Biochemist: The target is D-alanyl carrier protein from Lactobacillaceae.

Its sequence is: MDTKTVVLNILEDLSGEDLSSNLDTELFDSAILDSMDTVQLVLELEEQLDVQIPVSEFNREDWKTPQLIINQVESLK

The starting minibinder is: MSRRRRRRRRRLLSDLMAALKRASEGDLDEALRKYRRIKEEYSPKEVRKVVELIIKLMPELRKILREIVKKAEEEDQ

Structural biologist: Every structure and outcome here reflects a computed prediction of the interface rather than a laboratory measurement.

Biochemist: The first trial changes the binder from M to W at position 58. What happens?

Structural biologist: It ranks far worse, so the starting design remains the baseline. The binder's M58 sits in a loop against target S35. With tryptophan, the complex cannot be placed reliably; perhaps the ring is too bulky there.

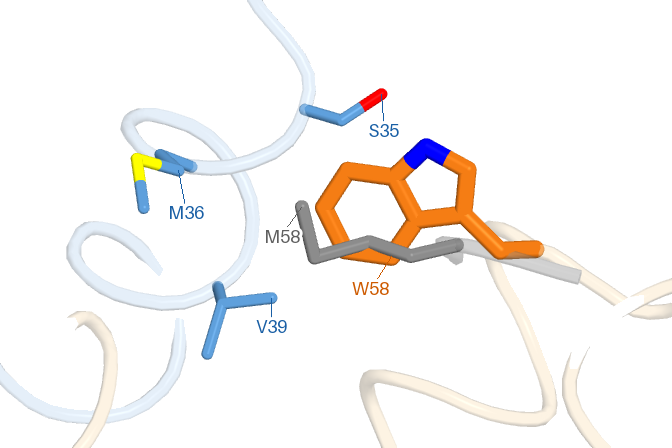
M to W at position 58, with the old side chain gray, the new one orange, and target S35, M36 and V39 blue. The close-ups each come from a single predicted structure, whose polar contacts are dashed; the discussion ignores those that don't recur across predictions.

Biochemist: What about R to K at position 9, S to P at 43 and K to F at 56 together?

Structural biologist: Predicted affinity is higher, and this becomes the baseline. In binder helix 3, F56 trades lysine's hydrogen bonds to the backbone of target V55 and F58 for packing against both residues. Binder K9 keeps the salt bridge to target E47 but loses target L43, while binder position 43 makes no lasting contact either way. The hydrophobic packing may help, but no mutation can be credited alone.

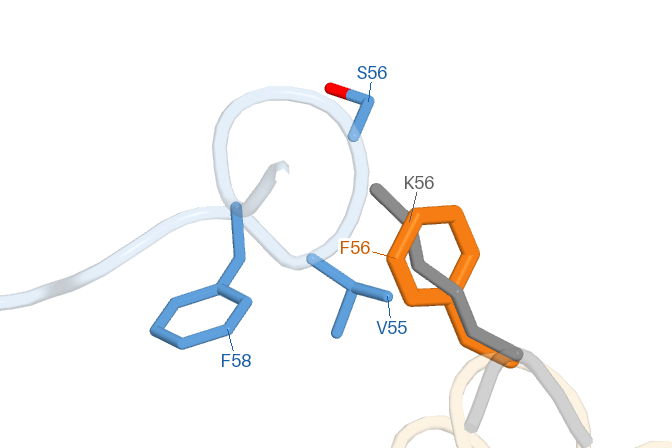
K to F at position 56, beside target V55, S56 and F58.

Biochemist: And I to K at position 55, F to L at 56 and M to P at 58?

Structural biologist: The combination is far inferior by the score and is dropped. Binder F56 lies against target V55 and F58, and M58 against target S35 and V39; binder I55 has no regular partner. The variant has no dependable binding arrangement, so the cause is unclear.

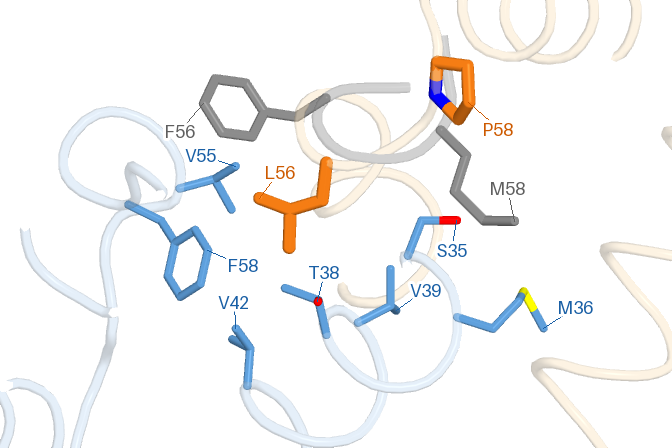
F to L at position 56 and M to P at 58, near target S35, V39, V55 and F58.

Biochemist: How does R to Y at position 10 fare?

Structural biologist: It ranks worse, so arginine stays. In binder helix 1, R10 only grazes target Q40 and E44. Tyrosine settles against Q40, while binder R6 shifts its packing from target E47 to E44. Losing positive charge beside this acidic surface may be the cost.

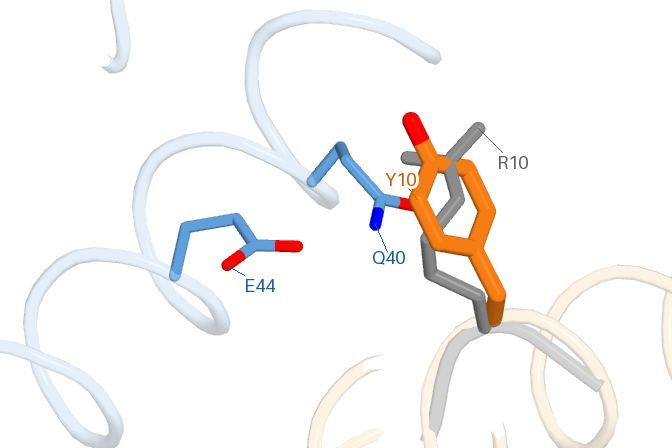
R to Y at position 10, with target Q40 and E44.

Biochemist: What does K to R at position 49 do?

Structural biologist: It is expected to help and joins the baseline. Both side chains reach from helix 3 to form a salt bridge with target E46 and a hydrogen bond to the target's I53 backbone. Binder E52 now replaces L53 against target V55. Arginine's broad guanidinium group may serve its partners with better geometry.

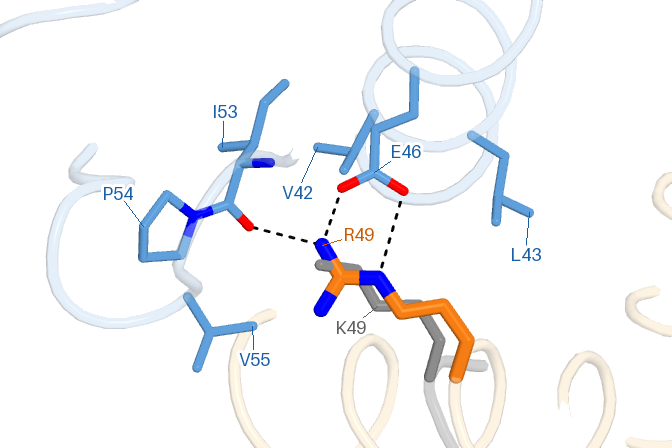
K to R at position 49, near target E46, I53 and V55.

Biochemist: And A to V at position 72?

Structural biologist: It is superior by the score and is kept. Neither residue at this helix 4 site holds a contact with the target, so the interface doesn't explain the gain.

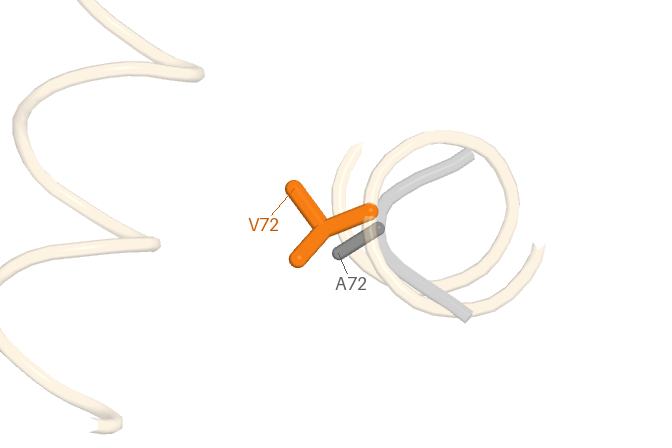
A to V at position 72, with no target residue close enough to draw.

Biochemist: Suppose we combine M to I at position 17, R to H at 49 and L to M at 53?

Structural biologist: Predicted affinity is much lower, and the baseline stands. Binder H49 hydrogen-bonds to target E46, but the salt bridge and backbone bond are gone. Binder I17 still meets target M36, and M53 keeps target V39, V42 and L43 while adding V55. Elsewhere, binder V50 leaves target L43, and binder E60 bonds to target S35. The shorter, mostly neutral histidine is a plausible but unisolated cause.

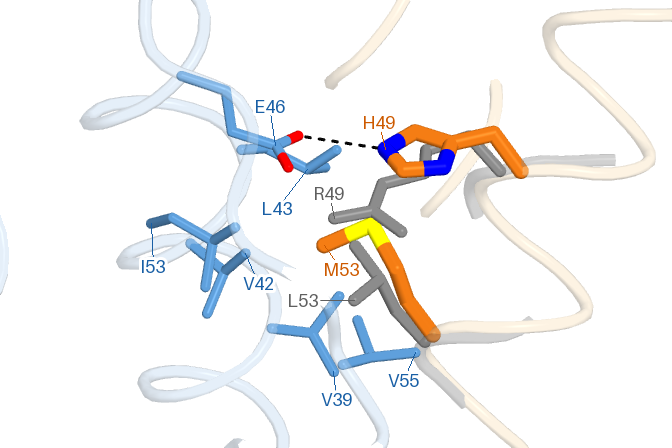
L to M at position 53 and R to H at 49, with target V39, V42, L43 and E46.

Biochemist: What about R to Y at position 5, R to N at 10 and L to M at 13?

Structural biologist: This set ranks far worse and is discarded. Binder Y5 still touches target E47 but cannot form a salt bridge, and N10 swaps a bridge to target E44 for a hydrogen bond to Q40. Binder M13 loses target Q40, and R6 loses its packing with target E47 and Q48. Reduced charge complementarity may contribute.

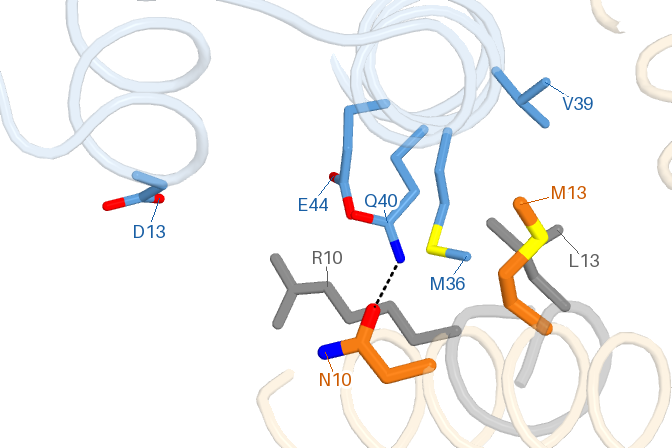
L to M at position 13 and R to N at 10, near target M36, V39, Q40 and E44.

Biochemist: And R to E at position 3?

Structural biologist: It is predicted to be harmless, with no gain, so the baseline is unchanged. Neither side chain engages the target consistently, which probably explains why charge reversal is tolerated here in helix 1.

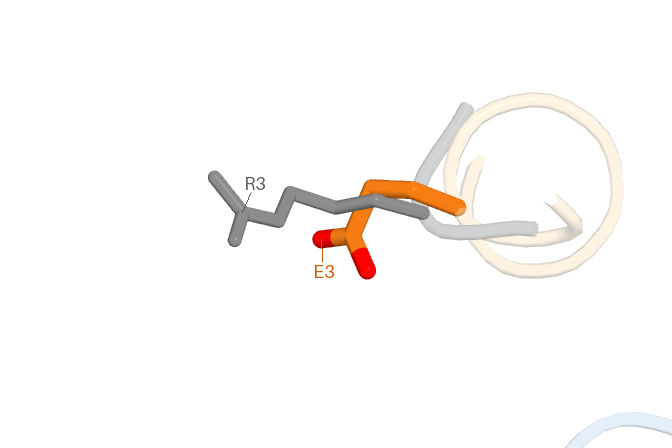
R to E at position 3, with no target residue within drawing range.

Biochemist: What comes of D to L at position 15?

Structural biologist: It is expected to hurt badly, so aspartate stays. Neither residue at this helix 1 site has a persistent target partner, leaving the drop unexplained by contacts.

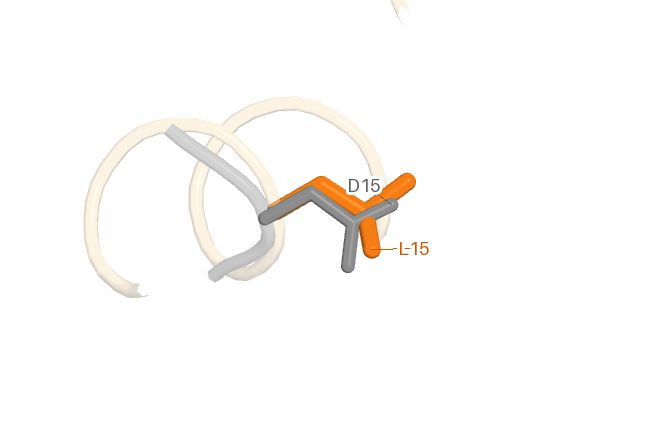
D to L at position 15, with no target residue near enough to show.

Biochemist: How about L to A at position 13?

Structural biologist: Predicted affinity is much lower, and leucine is retained. From helix 1, binder L13 nestles against target M36, V39 and Q40, whereas alanine merely brushes M36 and Q40. A methyl group seems too small to cover this largely hydrophobic patch.

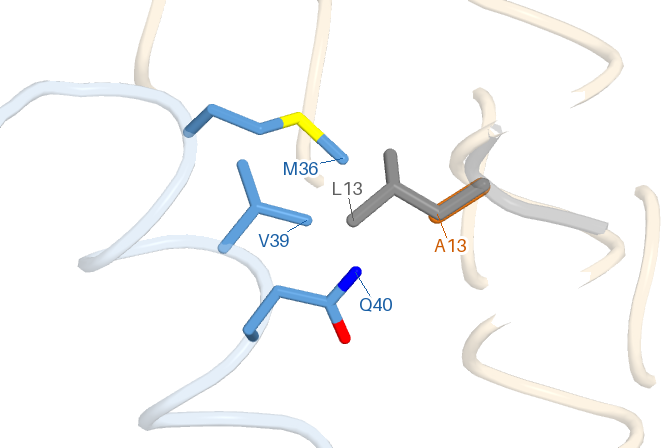
L to A at position 13, facing target M36, V39 and Q40.

Biochemist: And R to Y at position 6?

Structural biologist: It is predicted to be very harmful and is not kept. Binder R6 forms a salt bridge with target E44 and lies along E47 and Q48. Tyrosine hydrogen-bonds to E44 and touches E44 and E47, while binder R5 loses its packing against E47. A neutral ring appears to be a poor substitute for the charge.

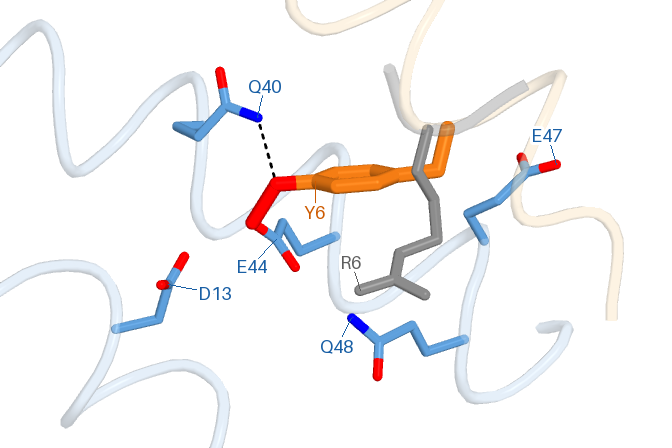
R to Y at position 6, among target E44, E47 and Q48.

Biochemist: What happens with R to A at position 49?

Structural biologist: It ranks far worse, so arginine remains. Alanine cannot reproduce the side chain's links to target E46 and the I53 backbone, and the modelled placement becomes uncertain. That suggests these links anchor the binder.

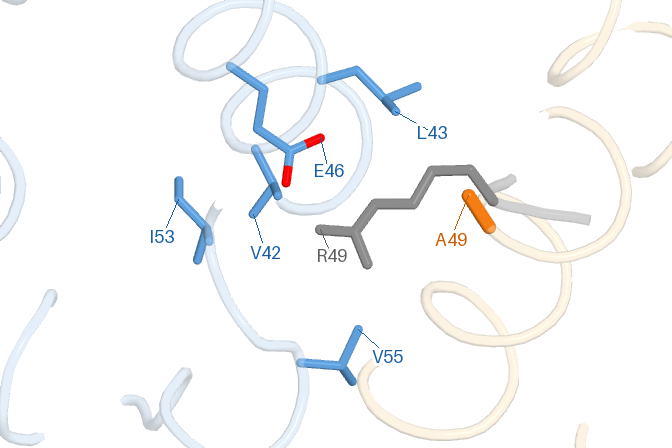
R to A at position 49, near target E46 and I53.

Biochemist: What about L to Y at position 57?

Structural biologist: It is inferior by the score, and leucine stays. In helix 3, binder L57 contacts target T38, V39 and F58. Tyrosine loses V39 but gains hydrogen bonds to the backbone of target V55 and F58. Those apparently fail to repay the lost nonpolar fit.

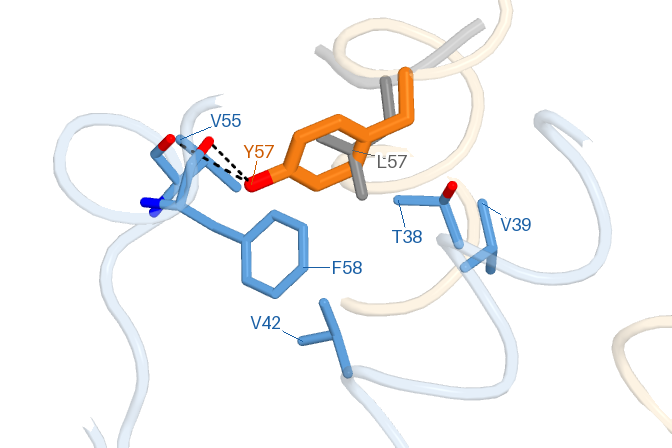
L to Y at position 57, with target T38, V39, V55 and F58.

Biochemist: And S to K at position 2?

Structural biologist: It ranks about the same and is not adopted. Binder S2 skims target E47, while lysine forms a salt bridge with target D50. An ion pair at the tip of helix 1 may be too exposed to add much.

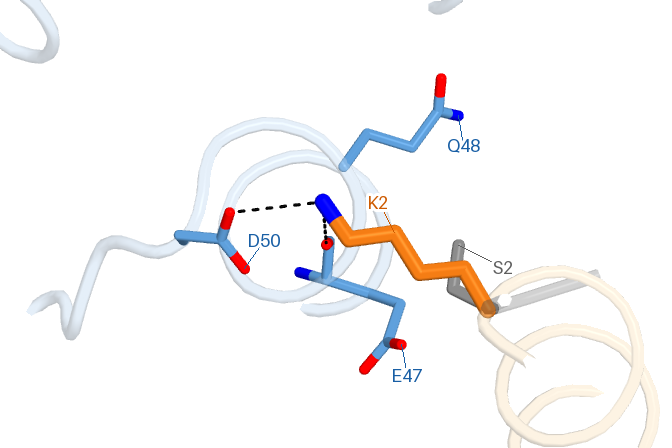
S to K at position 2, near target E47, Q48 and D50.

Biochemist: How does M to S at position 1 do?

Structural biologist: It ranks better and enters the baseline. This terminal residue has no sustained target contact before or after, so the contacts offer no reason.

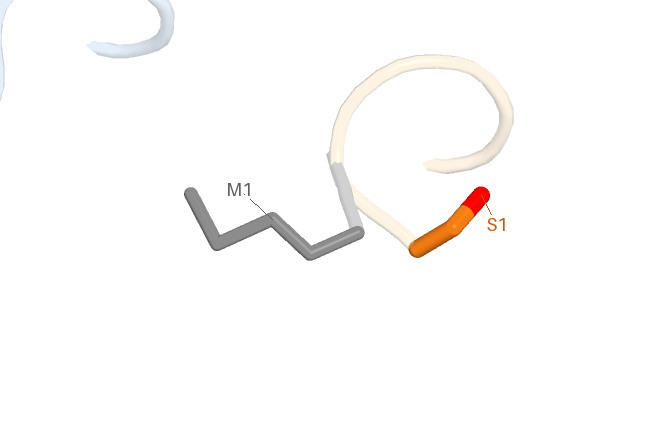
M to S at position 1, with no target residue close enough to appear.

Biochemist: And S to H at position 2?

Structural biologist: Predicted affinity is essentially unchanged, so serine stays. Where serine hardly reaches target E47, histidine rests against it and hydrogen-bonds to its side chain and backbone. Again, added contacts here bring no evident benefit.

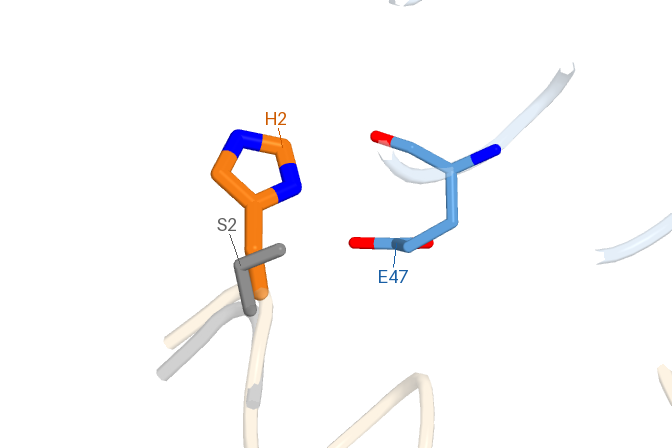
S to H at position 2, beside target E47.

Biochemist: What about R to I at position 6, I to H at 54 and M to F at 58?

Structural biologist: Together they are expected to hurt greatly and are dropped. Binder I6 touches target D13 and E44 and makes a backbone hydrogen bond to Q40, but the arginine's salt bridge is lost. Binder H54 meets target V39 more fully, and binder F58 keeps target S35 and V39. Binder K9 and R10 gain bridges to target E44 and D37 respectively, while M17 loses target M36 and L57 loses target T38. The interface seems to shift, and no single mutation can be blamed.

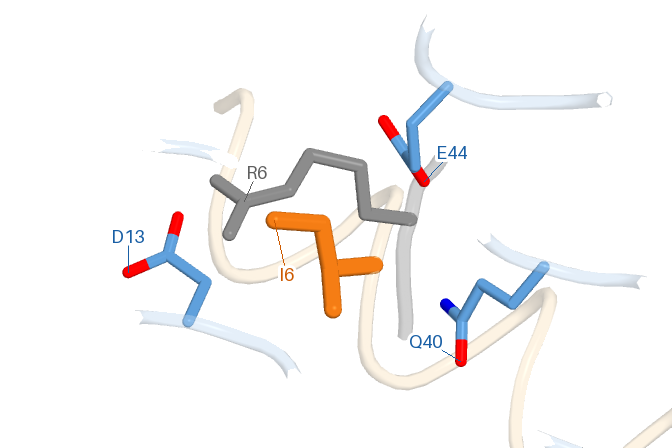
R to I at position 6, with the old binder overlaid on the new pose near target D13, Q40 and E44.

Biochemist: Which design is best overall?

Structural biologist: The one carrying M to S at position 1, R to K at 9, S to P at 43, K to R at 49, K to F at 56 and A to V at 72. It ranks far better than the start, and its interface is confidently predicted.

Its sequence is: SSRRRRRRKRRLLSDLMAALKRASEGDLDEALRKYRRIKEEYPPKEVRRVVELIIFLMPELRKILREIVKKVEEEDQ

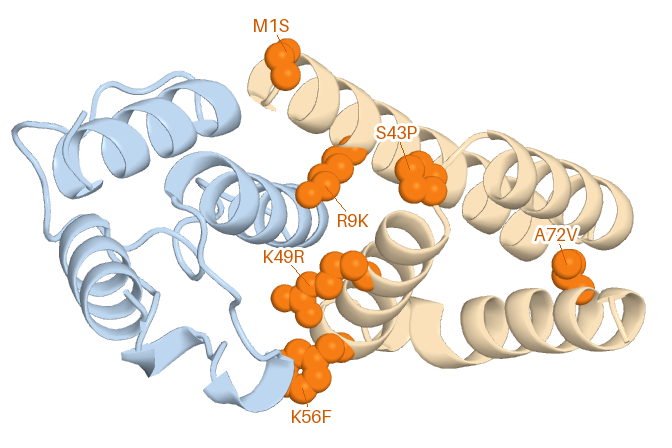
The final complex, with the target pale blue, the binder pale orange and side chains that differ from the start as orange spheres.

Biochemist: So what does this target want from a binder?

Structural biologist: The predictions favor a hydrophobic center bordered by positive charge. Binder L13, M17, V50, L53, F56, L57 and M58 supply nonpolar side chains for the patch around target M36, V39, V42, L43, V55 and F58. Binder R5, R6 and K9 offer long, positive side chains to target E44 and E47, and arginine is preferred at binder position 49 for target E46 and the I53 backbone.

They disfavor alanine at binder positions 13 and 49, tyrosine at 6, 10 and 57, and tryptophan at 58. Extra polar contacts at position 2 add little. Away from the interface, they favor binder S1, D15 and V72, for reasons the contacts don't reveal.